# Side-chain substitutions in a minibinder against an HNH domain-containing protein

A tyrosine on a target loop, flanked by a lysine and a leucine, is the landmark of this binding site. The target is an HNH domain-containing protein from the Terrabacteria group, possibly just one domain of it, and the binder is a 64-residue minibinder. Every structure and every effect on binding here is computed, not measured.

Target sequence: MAKTSKSANRCVYCGSEGPLTVDHVVPISRWREFGVRRMVLDNKSNRVWACLPCNHAKGSMSPQEWFERHPDYRERFLKEAKYLSDTVKRIAGLL

Starting binder: GPEYVTQAQLDQIRASIARLDAARLDREERDLLEQVKREFPDHAADPEFVEFALDVLEALLAAQ

Folding the sequences together gives this model.
């Protein structure tokens, strides 16, 4: 349990400590473009903790493009993200 | 999130699963439900899992 609490204090992408915000791995506003219903994305199976700079830099970018630009963020993300749905992983190019 | 799992949360997960009609879910929604059902026995003591499960089940119930 202490390990989980410390993991929640670091950005899932870059590992920075400090204030974190919720990032939707697949941007909810673009649900039609990804061919899924909005509710499939609008839940905890599509949410991670990210620092504000990563959240801003990612914006509404697709997760595939985001990880293409930042392979080191992808590597950390694969180790740290928990309880993502198969749908989110497939859209992100991780399945 | 909470530091430990309550019995009320576990009862809510079970009740929510029982209320869902899988035939009314699309493929992605069914995948979410099956993930929760598959993971629940091994992660019932993990507060992070319990919050994930409650959130997903609430979203699925609202979609019906």
């Amino acid at each position: 349990m202490a390990k989980t609490s410390k993991s929640a204090n670091r950005c899932v992408y870059c590992g920075s400590e400090g204030p974190l915000t919720v990032d939707h791995v697949v941007p909810i506003s673009r649900w039609r473009e990804f061919g899924v219903r909005r509710m499939v994305l609008d839940n905890k199976s599509n949410r991670v903790w990210a620092c504000l700079p990563c959240n801003h830099a990612k914006g509404s970018m697709s997760p595939q493009e985001w990880f293409e630009r930042h392979p080191d963020y992808r590597e950390r993300f694969l180790k740290e993200a928990k309880y993502l749905s198969d749908t989110v992983k497939r859209i992100a190019g991780l399945l | 999130g909470p530091e430990y799992v309550t019995q009320a949360q576990l009862d809510q997960i079970r009740a929510s699963i029982a209320r869902l009609d899988a035939a009314r879910l699309d493929r992605e929604e069914r995948d979410l439900l099956e993930q929760v059902k598959r993971e629940f026995p091994d992660h019932a003591a993990d507060p992070e899992f319990v919050e994930f499960a409650l959130d997903v089940l609430e979203a699925l119930l609202a979609a019906q």

Initially, the binder's helix 2 meets target V36, R37, M39 and V40, while helix 3 reaches N43, K44, S45, K82 and the tyrosine, Y83. Each variant is built on the running best, beginning with this design. All substitutions are in the binder.

## E28D, F49V and E51Q

Q: Is this variant predicted to bind more weakly than the running best, or more strongly?

A: Much more weakly, most likely. D28 hydrogen-bonds to target T87 but loses V36, V49 still meets target Y83, and Q51 gives up the salt bridge to target K44. Binder D46 and E48 also lose contacts, and no one substitution can be blamed.

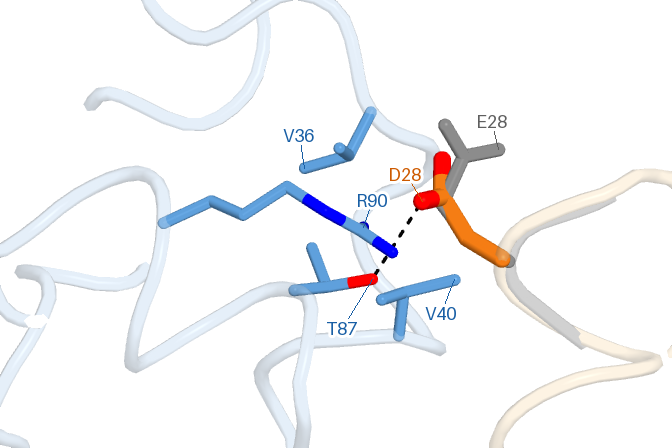
E28D with target V36, V40, T87 and R90, showing the old side chain in gray, the new in orange and target residues in blue. Each close-up shows one of several predicted models, with close polar atoms joined by dashes; the text counts only contacts that most of the models share.

## V56H

Q: How does V56H alter recognition of the target?

A: Predicted recognition worsens sharply. V56, on helix 3, only grazes target N43 and S45. With histidine there is no reliable bound arrangement, perhaps because the ring lacks room.

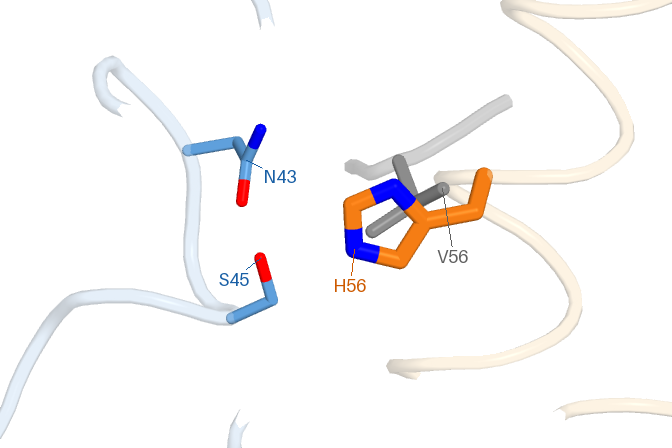
V56H beside target N43 and S45.

## V56Q

Q: What's V56Q likely to do to binding?

A: Likely diminish it greatly. Glutamine adds hydrogen bonds to target N43 and S45, but helix 2 contacts shift, gaining at target R37 and S85 and losing at T87 and M39. The longer side chain may disturb how the binder sits.

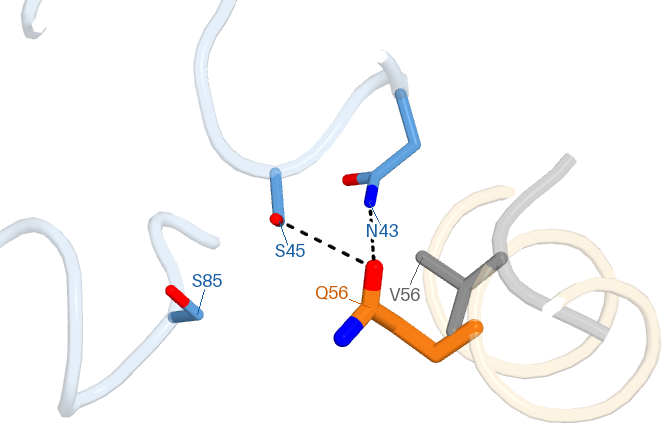
V56Q with target N43, S45 and S85.

## E29I

Q: How does the E29I variant bind compared with the running best?

A: It is predicted to bind far more weakly. E29, on helix 2, pairs with target R37 and rests against M39. Isoleucine cannot form that salt bridge, which may be why the variant finds no clear placement.

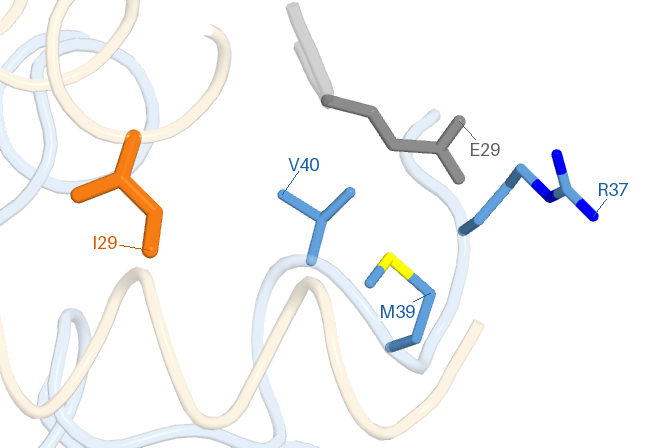
E29I overlaid on the earlier pose, with target R37, M39 and V40.

## Q35M, H43F and A63D

Q: Do these substitutions give better predicted affinity than the running best has?

A: No, much poorer predicted affinity. M35 and F43 press against target Y83, which their predecessors only skim, and F43 also reaches target K3. D63 keeps target M39 and adds a salt bridge to R37. These apparent gains do not explain the result.

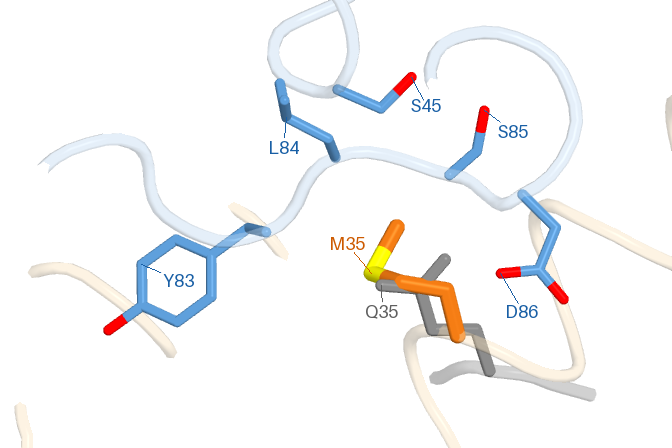
Q35M with target S45, Y83, L84, S85 and D86.

## D55Y

Q: Is D55Y expected to weaken binding or strengthen it?

A: Weaken it greatly, most likely. D55, on helix 3, lies against target N43 and K44, hydrogen-bonds to the K44 backbone and pairs with R47. Tyrosine leaves the binding mode uncertain, plausibly because it is too bulky this close to the target's backbone.

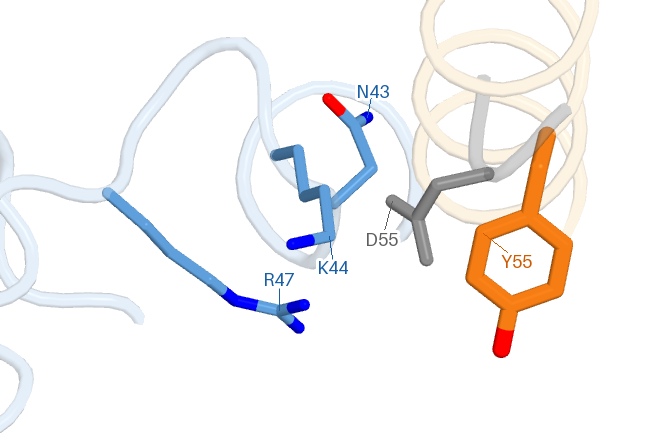
D55Y overlaid on the earlier pose, with target N43, K44 and R47.

## D26T

Q: How does D26T affect recognition?

A: Predicted recognition is essentially unchanged. Aspartate and threonine both merely brush target R37 from this binder loop, so little seems at stake. The starting design remains the running best.

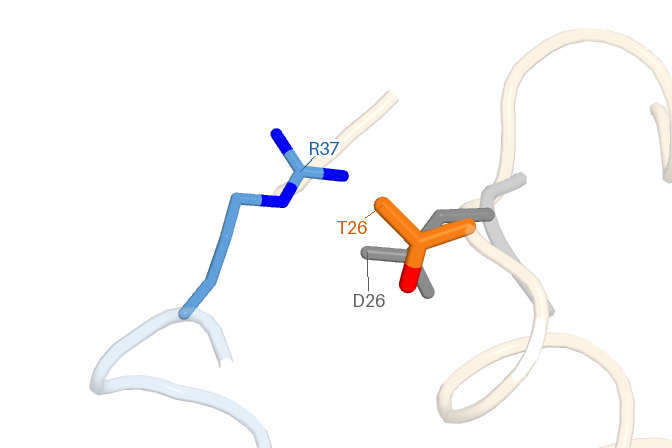
D26T beside target R37.

## D55S

Q: What's D55S likely to do to binding?

A: Likely enhance it. Serine keeps the hydrogen bond to the target K44 backbone but drops the R47 salt bridge and N43 contact. Binder E29, L32 and H43 gain contacts with target R37, V40 and Y83 respectively, while binder F52 loses K44. A smaller side chain may let the whole interface settle better. D55S is carried forward.

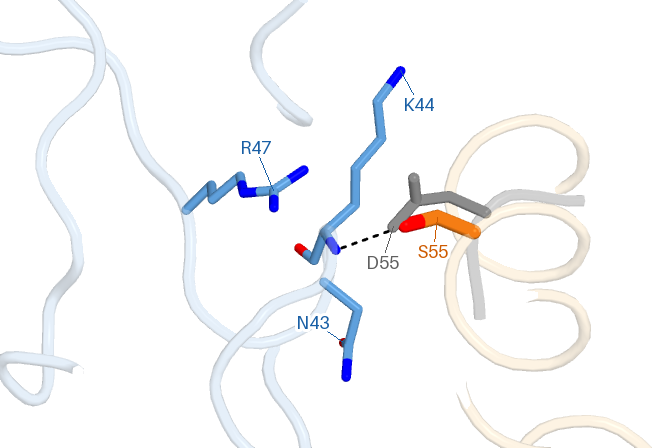
D55S with target N43, K44 and R47.

## E3Q, E39T and L60P

Q: How does this variant's binding compare with the running best's?

A: It is expected to be far weaker, with no dependable pose. Beforehand, E3 has no lasting target contact, E39 skims target Y83, and L60 rests on target M39. Proline could disrupt helix 3, although its effect is not isolated.

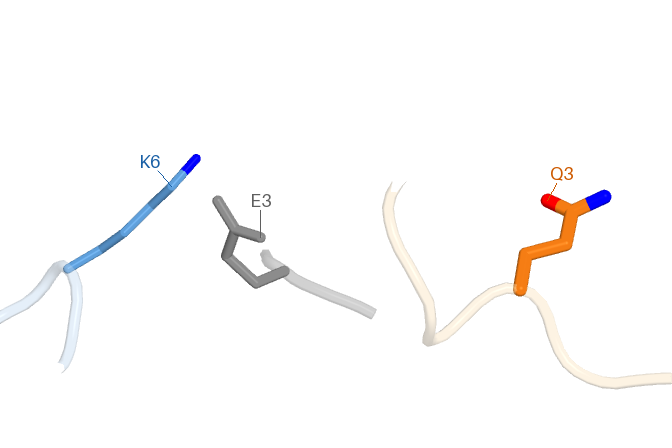
E3Q overlaid on the earlier pose, with target K6.

## D26E, D31Q and Q35W

Q: Does this trio improve predicted affinity?

A: No, computed affinity is much poorer, and the binder's position is uncertain. D26 only grazes target R37, but on helix 2, D31 pairs with target R90 and Q35 hydrogen-bonds to the target L84 backbone. Lost charge or tryptophan's bulk could each contribute.

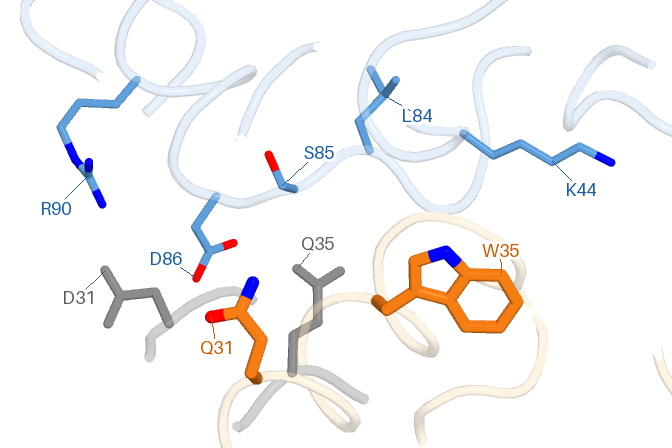
Q35W and D31Q overlaid on the earlier pose, with target K44, L84, S85, D86 and R90.

## L60Y

Q: Is the L60Y variant predicted to bind more weakly or more strongly?

A: Far more weakly, most likely. Leucine, late in helix 3, makes a nonpolar contact with target M39. Tyrosine yields no trustworthy pose, suggesting that its large, polar-tipped ring fits poorly.

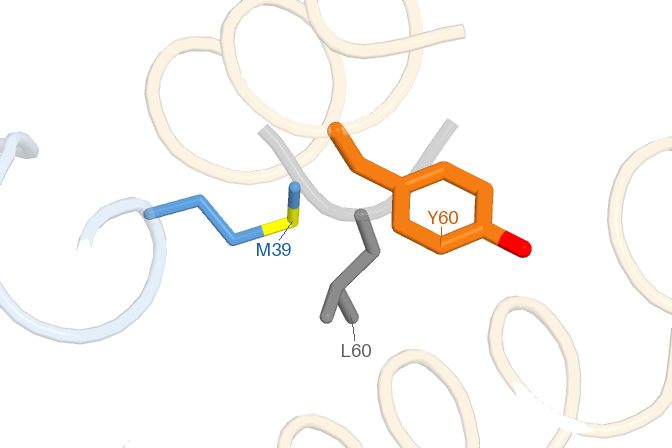
L60Y beside target M39.

## D31S

Q: How does D31S change recognition?

A: Modelled recognition worsens greatly, and no convincing complex emerges. Neutral serine cannot replace the salt bridge to target R90, so the acid appears to matter in this design.

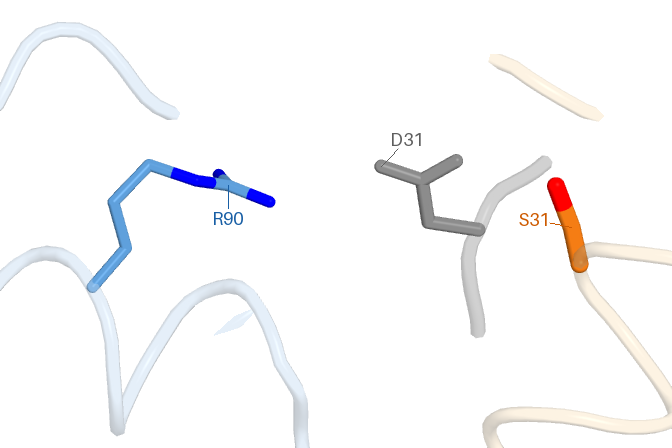
D31S overlaid on the earlier pose, with target R90.

## V56A

Q: What's V56A likely to do to binding?

A: Likely enhance it. Valine brushes target N43 and S45, alanine only N43. Binder E28 and Q35 gain hydrogen bonds to the backbones of target R37 and D86 respectively, though E28 and E29 lose some packing. The benefit may come from this reseating of helix 2. V56A joins D55S in the running best.

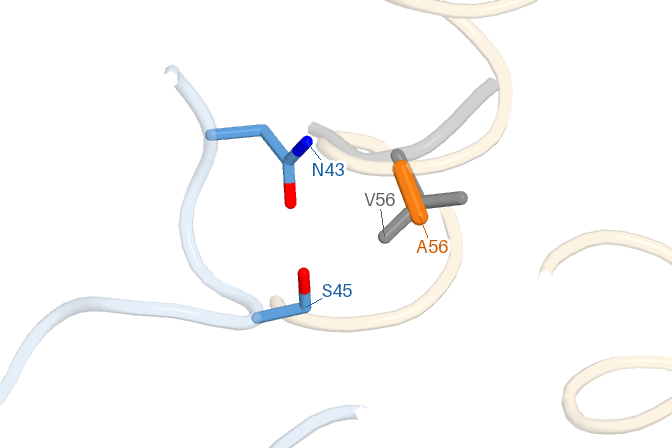
V56A with target N43 and S45.

## F49V

Q: How does the F49V variant bind compared with the running best?

A: It is predicted to bind far more weakly. Valine still touches target Y83 from helix 3, but binder H43 and D46 lose contacts with that tyrosine. The phenylalanine ring probably helps hold the cluster together.

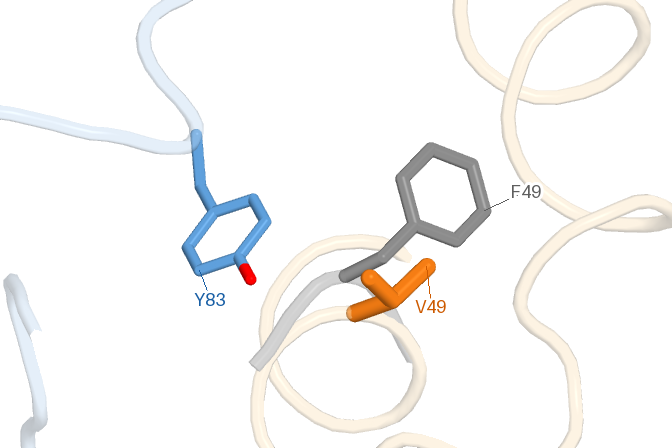
F49V beside target Y83.

## D26T, A56V and L60V

Q: Do these substitutions give better computed affinity?

A: Yes, better predicted affinity. T26 gives up a salt bridge that D26 now makes with target R37, V56 again brushes target N43 and S45, and V60 eases away from target M39. Binder E28 and L32 gain packing against target V40, which may outweigh the losses. No single substitution can take the credit, and all three are carried forward.

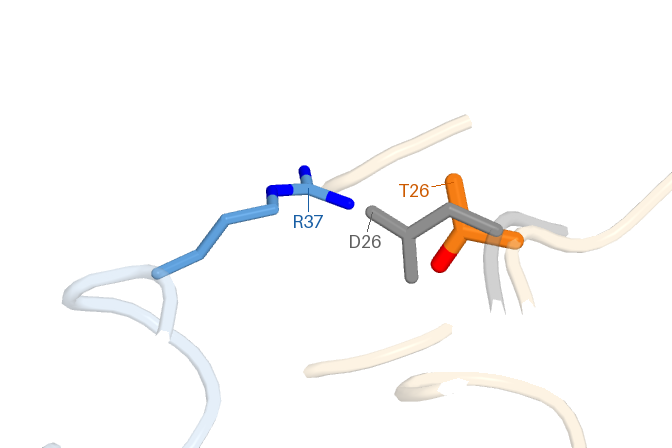
D26T with target R37.

## E29R

Q: Would E29R make predicted binding weaker or stronger?

A: Much weaker, most likely. Arginine replaces the acidic partner of target R37 with another positive charge. Repulsion could explain why no clear bound pose appears.

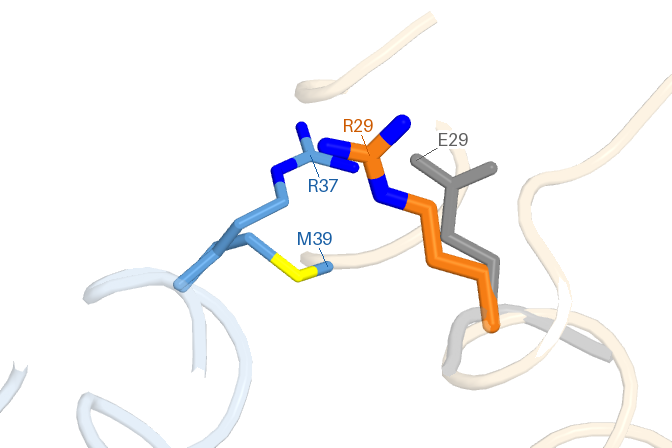
E29R overlaid on the earlier pose, with target R37 and M39.

## S55H

Q: How does S55H alter recognition?

A: Predicted recognition worsens sharply. Histidine keeps the hydrogen bond to the target K44 backbone and adds packing against N43. However, binder E28, L32 and Q35 lose contacts with target R37, V40 and D86 respectively, as though bulk on helix 3 displaces helix 2.

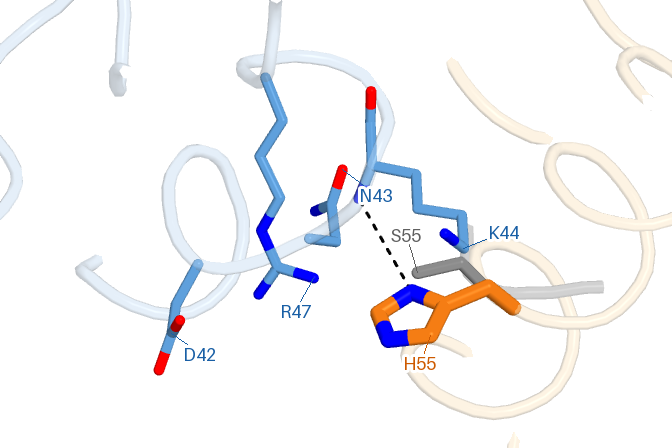
S55H with target D42, N43, K44 and R47.

## The overall best: D26T, D55S and L60V

The best design carries these three substitutions, with valine restored at position 56. It is predicted to bind far better than the start, through a confidently modelled interface.

Final binder: GPEYVTQAQLDQIRASIARLDAARLTREERDLLEQVKREFPDHAADPEFVEFALSVLEAVLAAQ

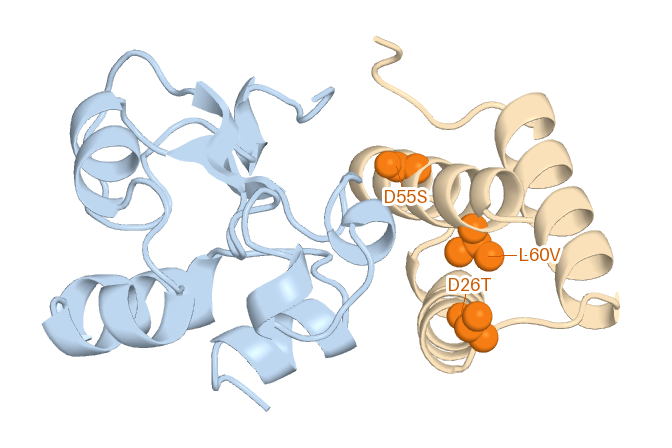
The final complex, with the target pale blue, the binder pale orange and side chains that differ from the start as orange spheres.

## What this target wants from a binder

The predictions favor surrounding target Y83 with aromatic packing from binder F49 and F52 and hydrogen bonds from H43 and D46. Complementary charges add to this: binder E29, E48, E51 and R38 pair with target R37, K82, K44 and D86 respectively. Keeping binder D31 is also favored, although its salt bridge is not among the final contacts.

On helix 2, E28 and L32 cover target V40, while E28 and Q35 hydrogen-bond to the target's backbone. Toward the end of helix 3, the predictions favor compact side chains: serine at 55, alanine or valine at 56, and leucine or valine at 60, with A63 against target M39.

They disfavor rings at binder positions 55, 56 and 60, glutamine at 56, shrinking F49 to valine, and removing the acids at 29 or 31. An extra local contact is no guarantee of better predicted binding, so judge each substitution across the whole interface.